# Side-chain preferences in a minibinder against a DUF4167 protein

The target was a DUF4167 domain-containing protein from Archangiaceae. Its site consisted of two helical stretches and the short loop between them, where small and aliphatic residues lay among polar and charged ones.

Target sequence: MTSAPQDTPQQPLTDEQKAEQYAQKIREHLEAARQLAADAGQLALHHGHAEATRRYVQLGKQLEFSEKIRGHAETADMRSYRHTEG

Starting minibinder, 79 residues: QSSPPLRWKVGSEEEPRAGAAQVLSIAKGKNPDQRSAAIRFVEWFGDRATSILRKKGEKKLARQFQAIVRKLLRKIRAL

Predicted complex (target, then binder):
Amino acid sequence: MTSAPQDTPQQPLTDEQKAEQYAQKIREHLEAARQLAADAGQLALHHGHAEATRRYVQLGKQLEFSEKIRGHAETADMRSYRHTEG
Amino acid sequence: QSSPPLRWKVGSEEEPRAGAAQVLSIAKGKNPDQRSAAIRFVEWFGDRATSILRKKGEKKLARQFQAIVRKLLRKIRAL
Repeated sequence: MTSAPQDTPQQPLTDEQKAEQYAQKIREHLEAARQLAADAGQLALHHGHAEATRRYVQLGKQLEFSEKIRGHAETADMRSYRHTEG
Repeated sequence: QSSPPLRWKVGSEEEPRAGAAQVLSIAKGKNPDQRSAAIRFVEWFGDRATSILRKKGEKKLARQFQAIVRKLLRKIRAL
């Protein structure tokens, strides 16, 4: 249970602040998914489920690529905000 | 049939050599296709773990882990 430490933050986040939070949350979710892929792959490996093992490796690699795209998108977005704010 | 959990996790303080021994033991009981999949997993997992450790500034641990992974891969390929 959180106490009402939020009684002060009545100010809505700026669009730049929202974008930064979305990018950060996506990064966190992608890392969680990558860890689950590693865990699921390890379990499949343990049981000799060769195809599942290979697919979780493939999934892990795709999630790594997705994180690169996320990072590039964030960088580009933040550069745009800086250019419009002067 | 209950199997012991794998102790090989990224960012874990668990002994990497113990985790590698578990993977090798598992691989020894597998057919060639299963061992091939294990090799692909170990290669990917090793690269991931090394990258995470370097990102945390744990360069010594990253090098140690990489060496353990390379030795494990040699042992699996020799089966």

The binder's second helix laid Ala37, Phe41 and Trp44 along the site, while its N-terminal loop met target Gln42 and His46. All structures were predicted, and the effect of each sequence change was inferred from the modelled interface rather than measured. Each variant was made from the best design so far, the incumbent, and its substitutions were carried forward only if it ranked higher.

## The second helix near target Arg34

The first variant carried R48Y. Binder Arg48 had hydrogen-bonded to target Gln35 and rested against target Arg34, bringing two positive charges together. The modelled interaction became stronger, and this design became the incumbent. Tyr48 stayed against Arg34 and hydrogen-bonded to target Glu31, probably relieving repulsion while preserving packing. Elsewhere, binder Pro4 gained contact with target His46, and binder Leu6 with target Asp39 and Leu43, while binder Trp44 lost its hydrogen bond to target Glu64.

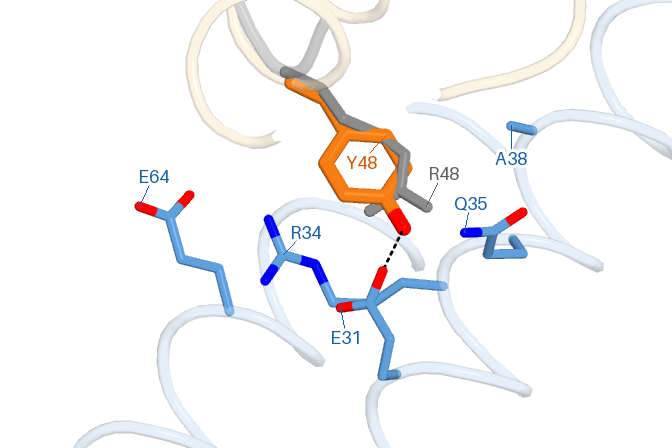
R48Y, with the old side chain in gray, the new one in orange and target residues, including Glu31, Arg34 and Gln35, in blue. The close-ups each come from a single predicted structure, whose polar contacts are dashed; some don't hold up in repeat predictions, and the text doesn't count them.

Y48E then replaced that tyrosine, alongside V10Y at a loop valine that had grazed target Gln35 and Ala38. The pair ranked lower. Glu48 formed a salt bridge with target Arg34 but lay near the like-charged target Glu64, and Tyr10 only brushed Gln35. Repulsion and lost aromatic packing may have outweighed the salt bridge, although neither substitution was isolated.

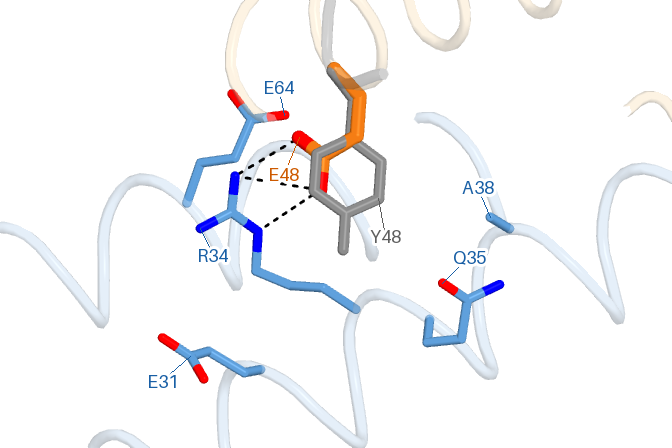
Y48E among target Glu31, Arg34, Gln35, Ala38 and Glu64.

## The N-terminal loop and the central patch

L6F, Q34F and F41L were introduced together. Binder Leu6 had touched target Asp39, Gln42 and Leu43; binder Gln34 had hydrogen-bonded to the backbone of target Gly48; and binder Phe41 had covered target Gly41, Gln42, Leu45 and Val57. The variant ranked far worse and could not be placed reliably on the target. Possible causes included the lost side-chain hydrogen bond and the removal of a flat ring from the shallow surface over a glycine.

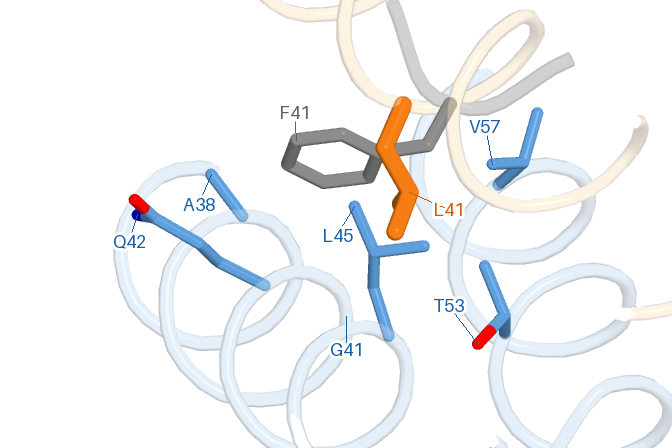
F41L overlaid on the earlier design's pose, near target Gly41, Gln42, Leu45 and Val57.

L6G removed the same leucine side chain, while F45T replaced a phenylalanine lying against target Ala38. The combination was computed to be unfavorable. Gly6 made no lasting contact, Thr45 scarcely reached Ala38, and binder Trp8 lost its backbone hydrogen bond to target Gln42. Both substitutions gave up nonpolar surface, and glycine may also have loosened the loop.

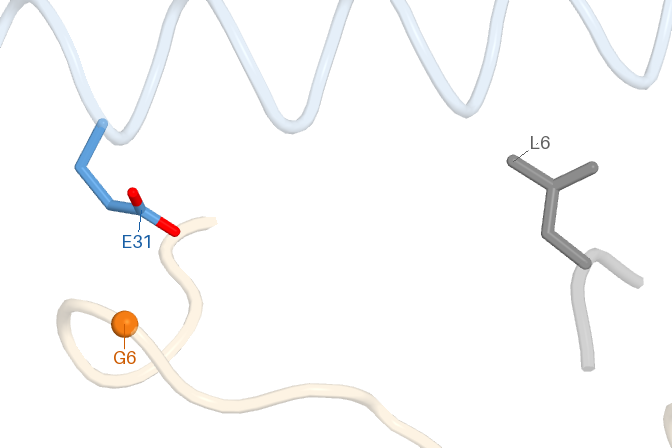
L6G with target Glu31, the old binder superposed on the new pose.

K9E reversed the charge of a binder lysine that had formed a salt bridge with target Asp39. This substitution was expected to reduce affinity. Glu9 found no steady partner, suggesting that the positive charge had helped hold the loop beside the acidic residue.

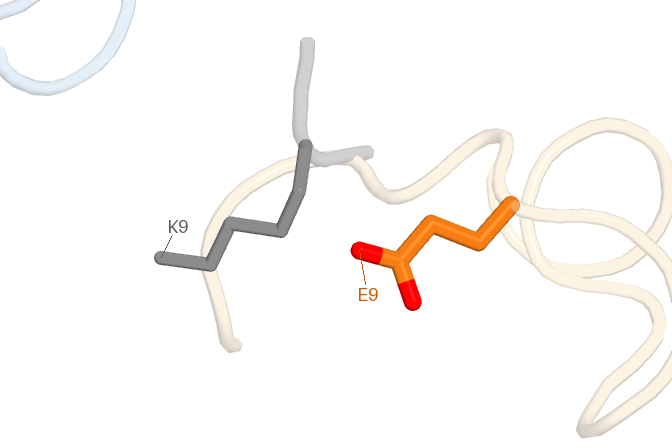
K9E, with the old binder superposed on the new pose and no target residue near enough to draw.

V10D put a carboxylate in place of the valine that skimmed target Gln35 and Ala38. The modelled interaction weakened. Asp10 had no persistent contact, and binder Leu6 exchanged its packing on target Gln42 for a backbone hydrogen bond. As with K9E, negative charge may have been ill suited to a loop passing target Asp39.

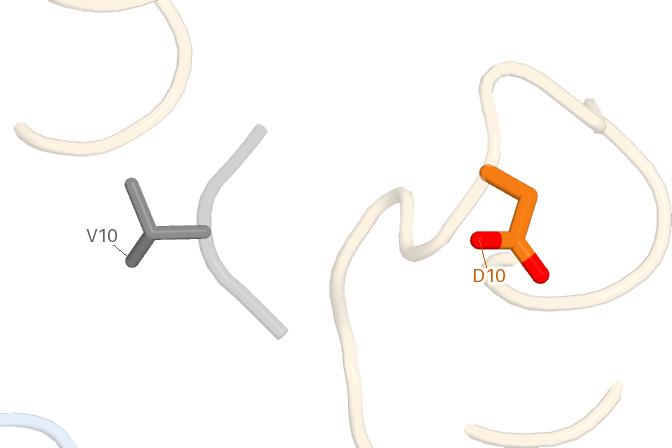
V10D, with the old binder overlaid on the new pose and no target residue within drawing range.

Another variant combined S3N, P4I and I26T. Binder Ser3 had lightly touched target Leu43 and His47, while Pro4 in the binder's loop and Ile26 in its first helix both leaned on target His46. The result ranked much lower, and its binding geometry was uncertain. Altering two partners of His46 at once was a plausible cause, but no contacts were available to support this.

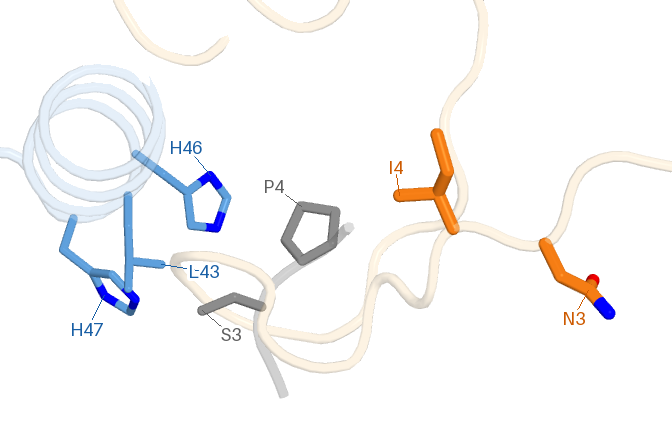
P4I and S3N mapped onto the earlier design's pose beside target Leu43, His46 and His47.

## The charged flanks of the site

I52E changed a second-helix isoleucine in marginal contact with target Glu31. It ranked worse than the incumbent. Glu52 made a salt bridge with target Arg34 but also approached the negative charge of Glu31. As at binder position 48, an acid that paired with Arg34 met another acid nearby, which may have offset the gain.

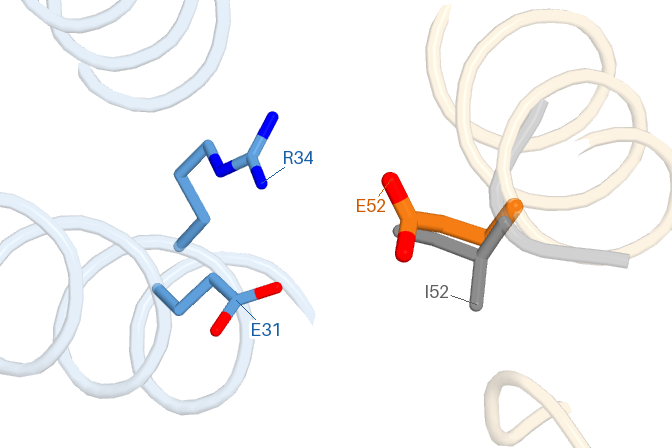
I52E beside target Glu31 and Arg34.

V10L and Y48W enlarged both the lightly engaged loop valine and the tyrosine that contacted target Glu31 and Arg34. The modelled interaction became far weaker. Trp48 spread over target Arg34, Gln35 and Ala38 without the hydrogen bond to Glu31, and Leu10 held no stable contact. The tyrosine hydroxyl may have mattered more than ring area, though V10L could have shared responsibility.

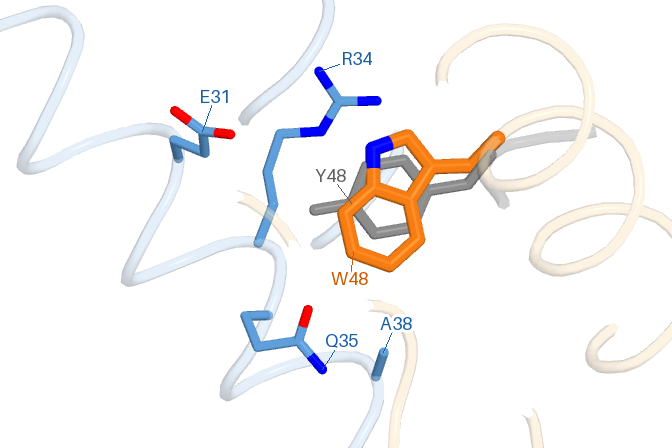
Y48W with target Glu31, Arg34, Gln35 and Ala38.

K9E was next combined with K30R and D33I. Binder Lys9 and Asp33 had formed salt bridges with target Asp39 and Arg54, respectively, and binder Lys30 had lain against target Gly48. This set ranked lower. Arg30 hydrogen-bonded to the backbone of target His46, but both salt bridges disappeared, and Ile33 only grazed target Ala50 and Arg54. Because K9E had been unfavorable alone, the effects of the other two remained unresolved.

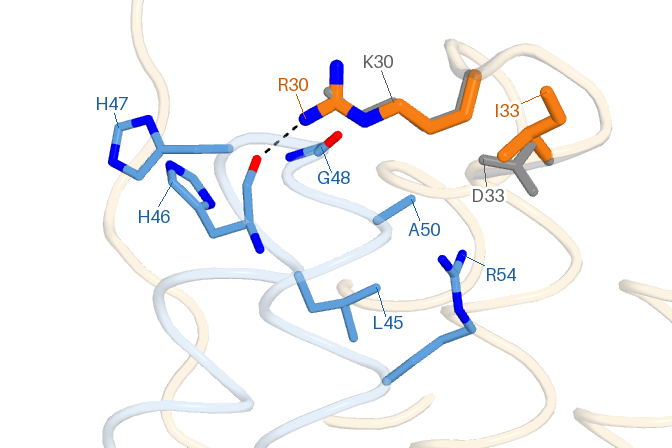
K30R and D33I near target His46, Gly48, Ala50 and Arg54.

## The surface around target Gln42 and Thr53

S3H, L6N and W8H all fell in the binder's N-terminal loop. Ser3 had brushed target Leu43 and His47, Leu6 had covered target Asp39, Gln42 and Leu43, and the Trp8 backbone had bonded to Gln42. The trio was computed to be strongly unfavorable, and no dependable pose emerged. The larger hydrophobic side chains may have been needed to seat or shape the loop.

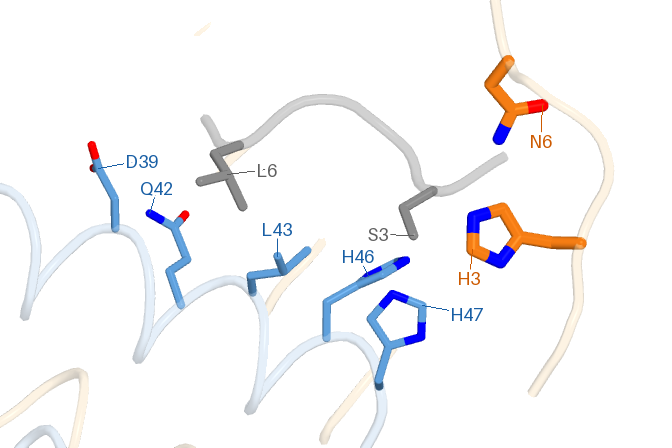
L6N and S3H placed on the earlier design's pose, with target Asp39, Gln42, Leu43, His46 and His47.

L6Y altered that leucine again, together with F41H at the ring spanning target Gly41, Gln42, Leu45 and Val57. Predicted affinity was greatly reduced. Tyr6 retained only Gln42, while His41 kept most of the ring's partners but traded Val57 for target Thr53. A polar imidazole may have suited this largely nonpolar patch poorly, although binder position 41 was never changed without position 6.

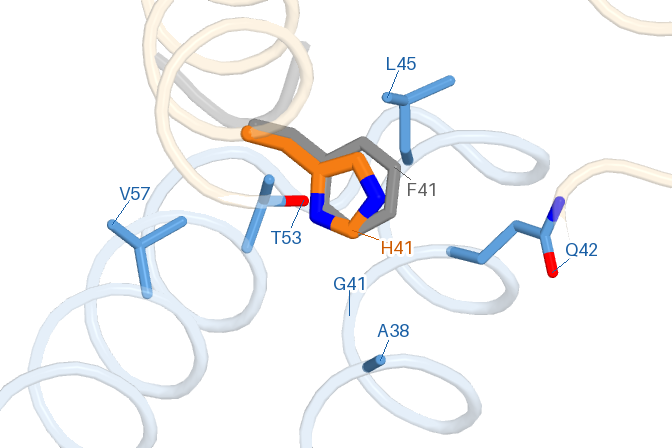
F41H among target Gly41, Gln42, Leu45, Thr53 and Val57.

K9Y and A37Y replaced the lysine paired with target Asp39 and the binder alanine nestled against target Ala50 and Thr53. The variant ranked far lower and lacked a trustworthy pose. Besides the loss of the lysine's charge, a tyrosine may have been too bulky where the helices approached closely.

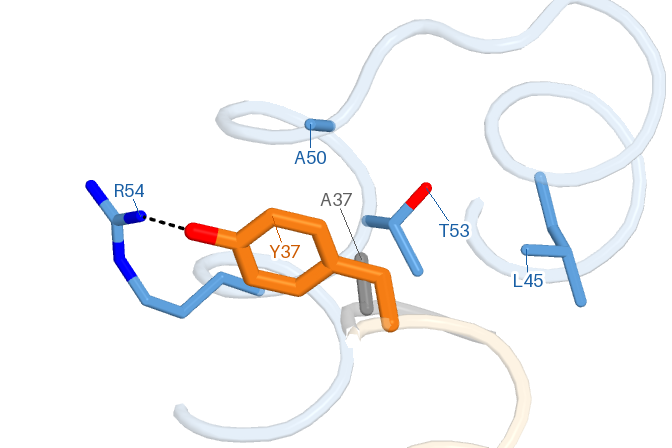
A37Y with target Leu45, Ala50, Thr53 and Arg54.

A37L changed the same alanine, accompanied by I52F at the isoleucine bordering target Glu31. This pair also ranked far worse, with no reliable placement. Crowding at binder position 37 would account for both results, though each variant carried a second substitution.

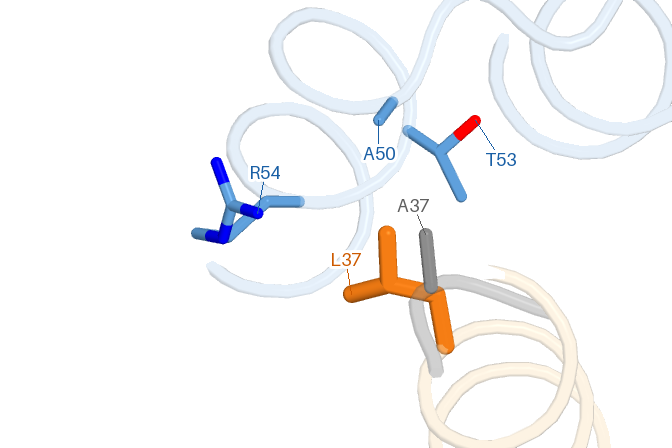
A37L beside target Ala50, Thr53 and Arg54.

## The polar rim

S3D and Q34K affected the serine at the edge of target Leu43 and His47 and the glutamine bonded to the backbone of target Gly48. Together they were expected to reduce affinity. Asp3 made no steady contact, and Lys34 still touched Gly48 but without the hydrogen bond. An amide may have matched that backbone better, although S3D could also have contributed.

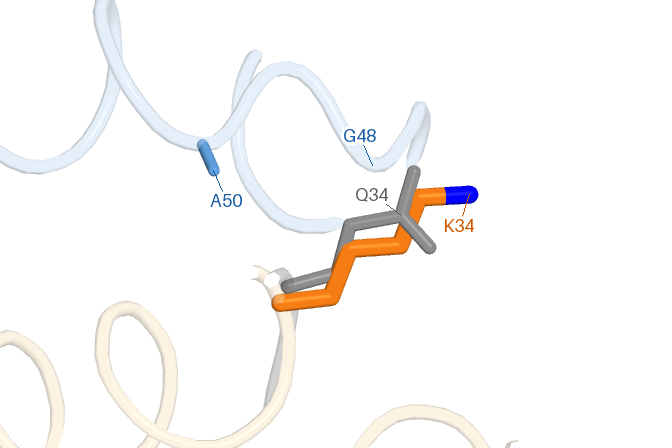
Q34K near target Gly48 and Ala50.

A27V and A49K replaced alanines in the binder's first and second helices, neither of which had consistently touched the target. The modelled interaction grew stronger, making this variant the incumbent. Lys49 hydrogen-bonded to target Gln35, whereas Val27 still had no regular partner. Binder Ala37 regained contact with target Arg54, and binder Trp44 both packed against and hydrogen-bonded to target Glu64. The loop contacts gained with R48Y were lost. The lysine's reach offered one explanation, but an effect of Val27 within the binder could not be excluded.

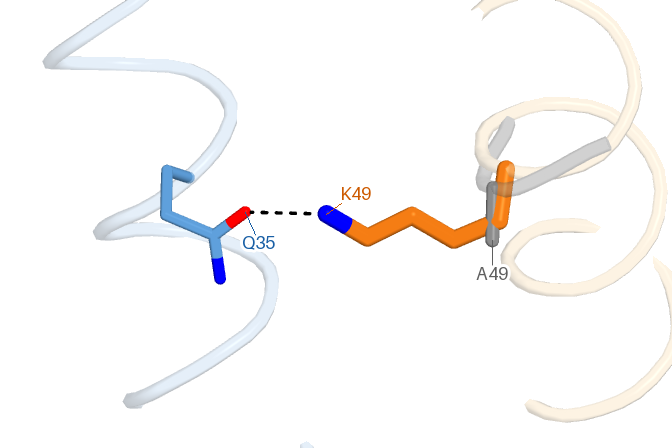
A49K with target Gln35.

P4R, R7H and I52V were made on that background, at binder residues in glancing contact with target His46, Gln42 and Glu31, respectively. The variant ranked higher and became the incumbent. Arg4 still only skimmed His46, His7 brushed target Asp39 and Gln42, and Val52 had no lasting contact, while binder Tyr48 gained packing against target Ala38. These small shifts did not clearly explain the result.

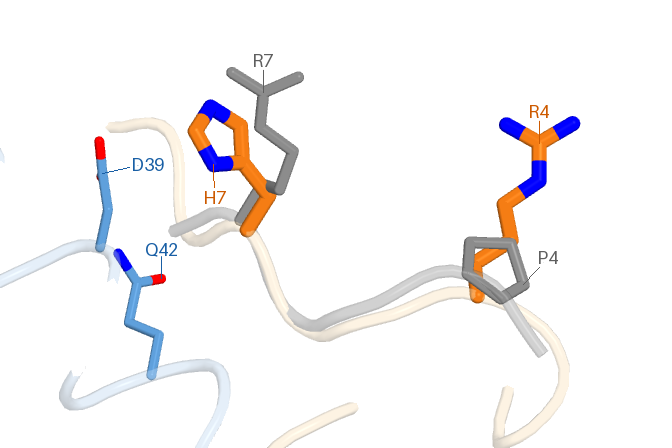
R7H and P4R with target Asp39 and Gln42.

## The interface as a whole

The best design overall carried P4R, R7H, A27V, R48Y, A49K and I52V. It ranked far better than the starting design, and its interface was predicted with confidence.

Final sequence: QSSRPLHWKVGSEEEPRAGAAQVLSIVKGKNPDQRSAAIRFVEWFGDYKTSVLRKKGEKKLARQFQAIVRKLLRKIRAL

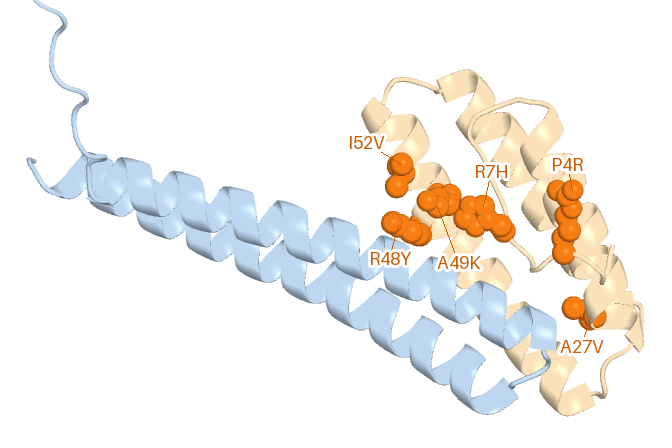
The final complex, with the target in pale blue, the binder in pale orange and side chains that differ from the start as orange spheres.

The predictions favored an interface carried by the binder's second helix. It presented a small Ala37 to target Ala50, Thr53 and Arg54, and a nonpolar Phe41 ring to the patch around target Gly41, Leu45 and Val57. Binder Phe45 covered target Ala38, as did binder Trp44, which also reached target Val57, Gly60, Lys61 and Glu64 but was never varied. Beside target Arg34, a neutral tyrosine at binder position 48 was the only improvement traced to a single substitution; in the final model it hydrogen-bonded to the backbone of target Gln35.

Around this core, the favored designs matched polar groups to particular partners: binder Lys9 to target Asp39 in the earlier models, and binder Asp33, Gln34 and Lys49 to target Arg54, the Gly48 backbone and Gln35, respectively. They also kept binder Leu6 and Trp8 at target Gln42, and binder Ile26 at target His46.

Single substitutions argued against acidic side chains at binder positions 9, 10 and 52, even where a salt bridge formed. Less certainly, because the substitutions came in groups, the predictions disfavored bulk at binder position 37, glutamate or tryptophan at 48, and replacement of binder Leu6, Gln34, Phe41 or Phe45. On the whole they favored a close-fitting, aromatic helix face bordered by hydrogen bonds, with each added charge suited to all of its target neighbors.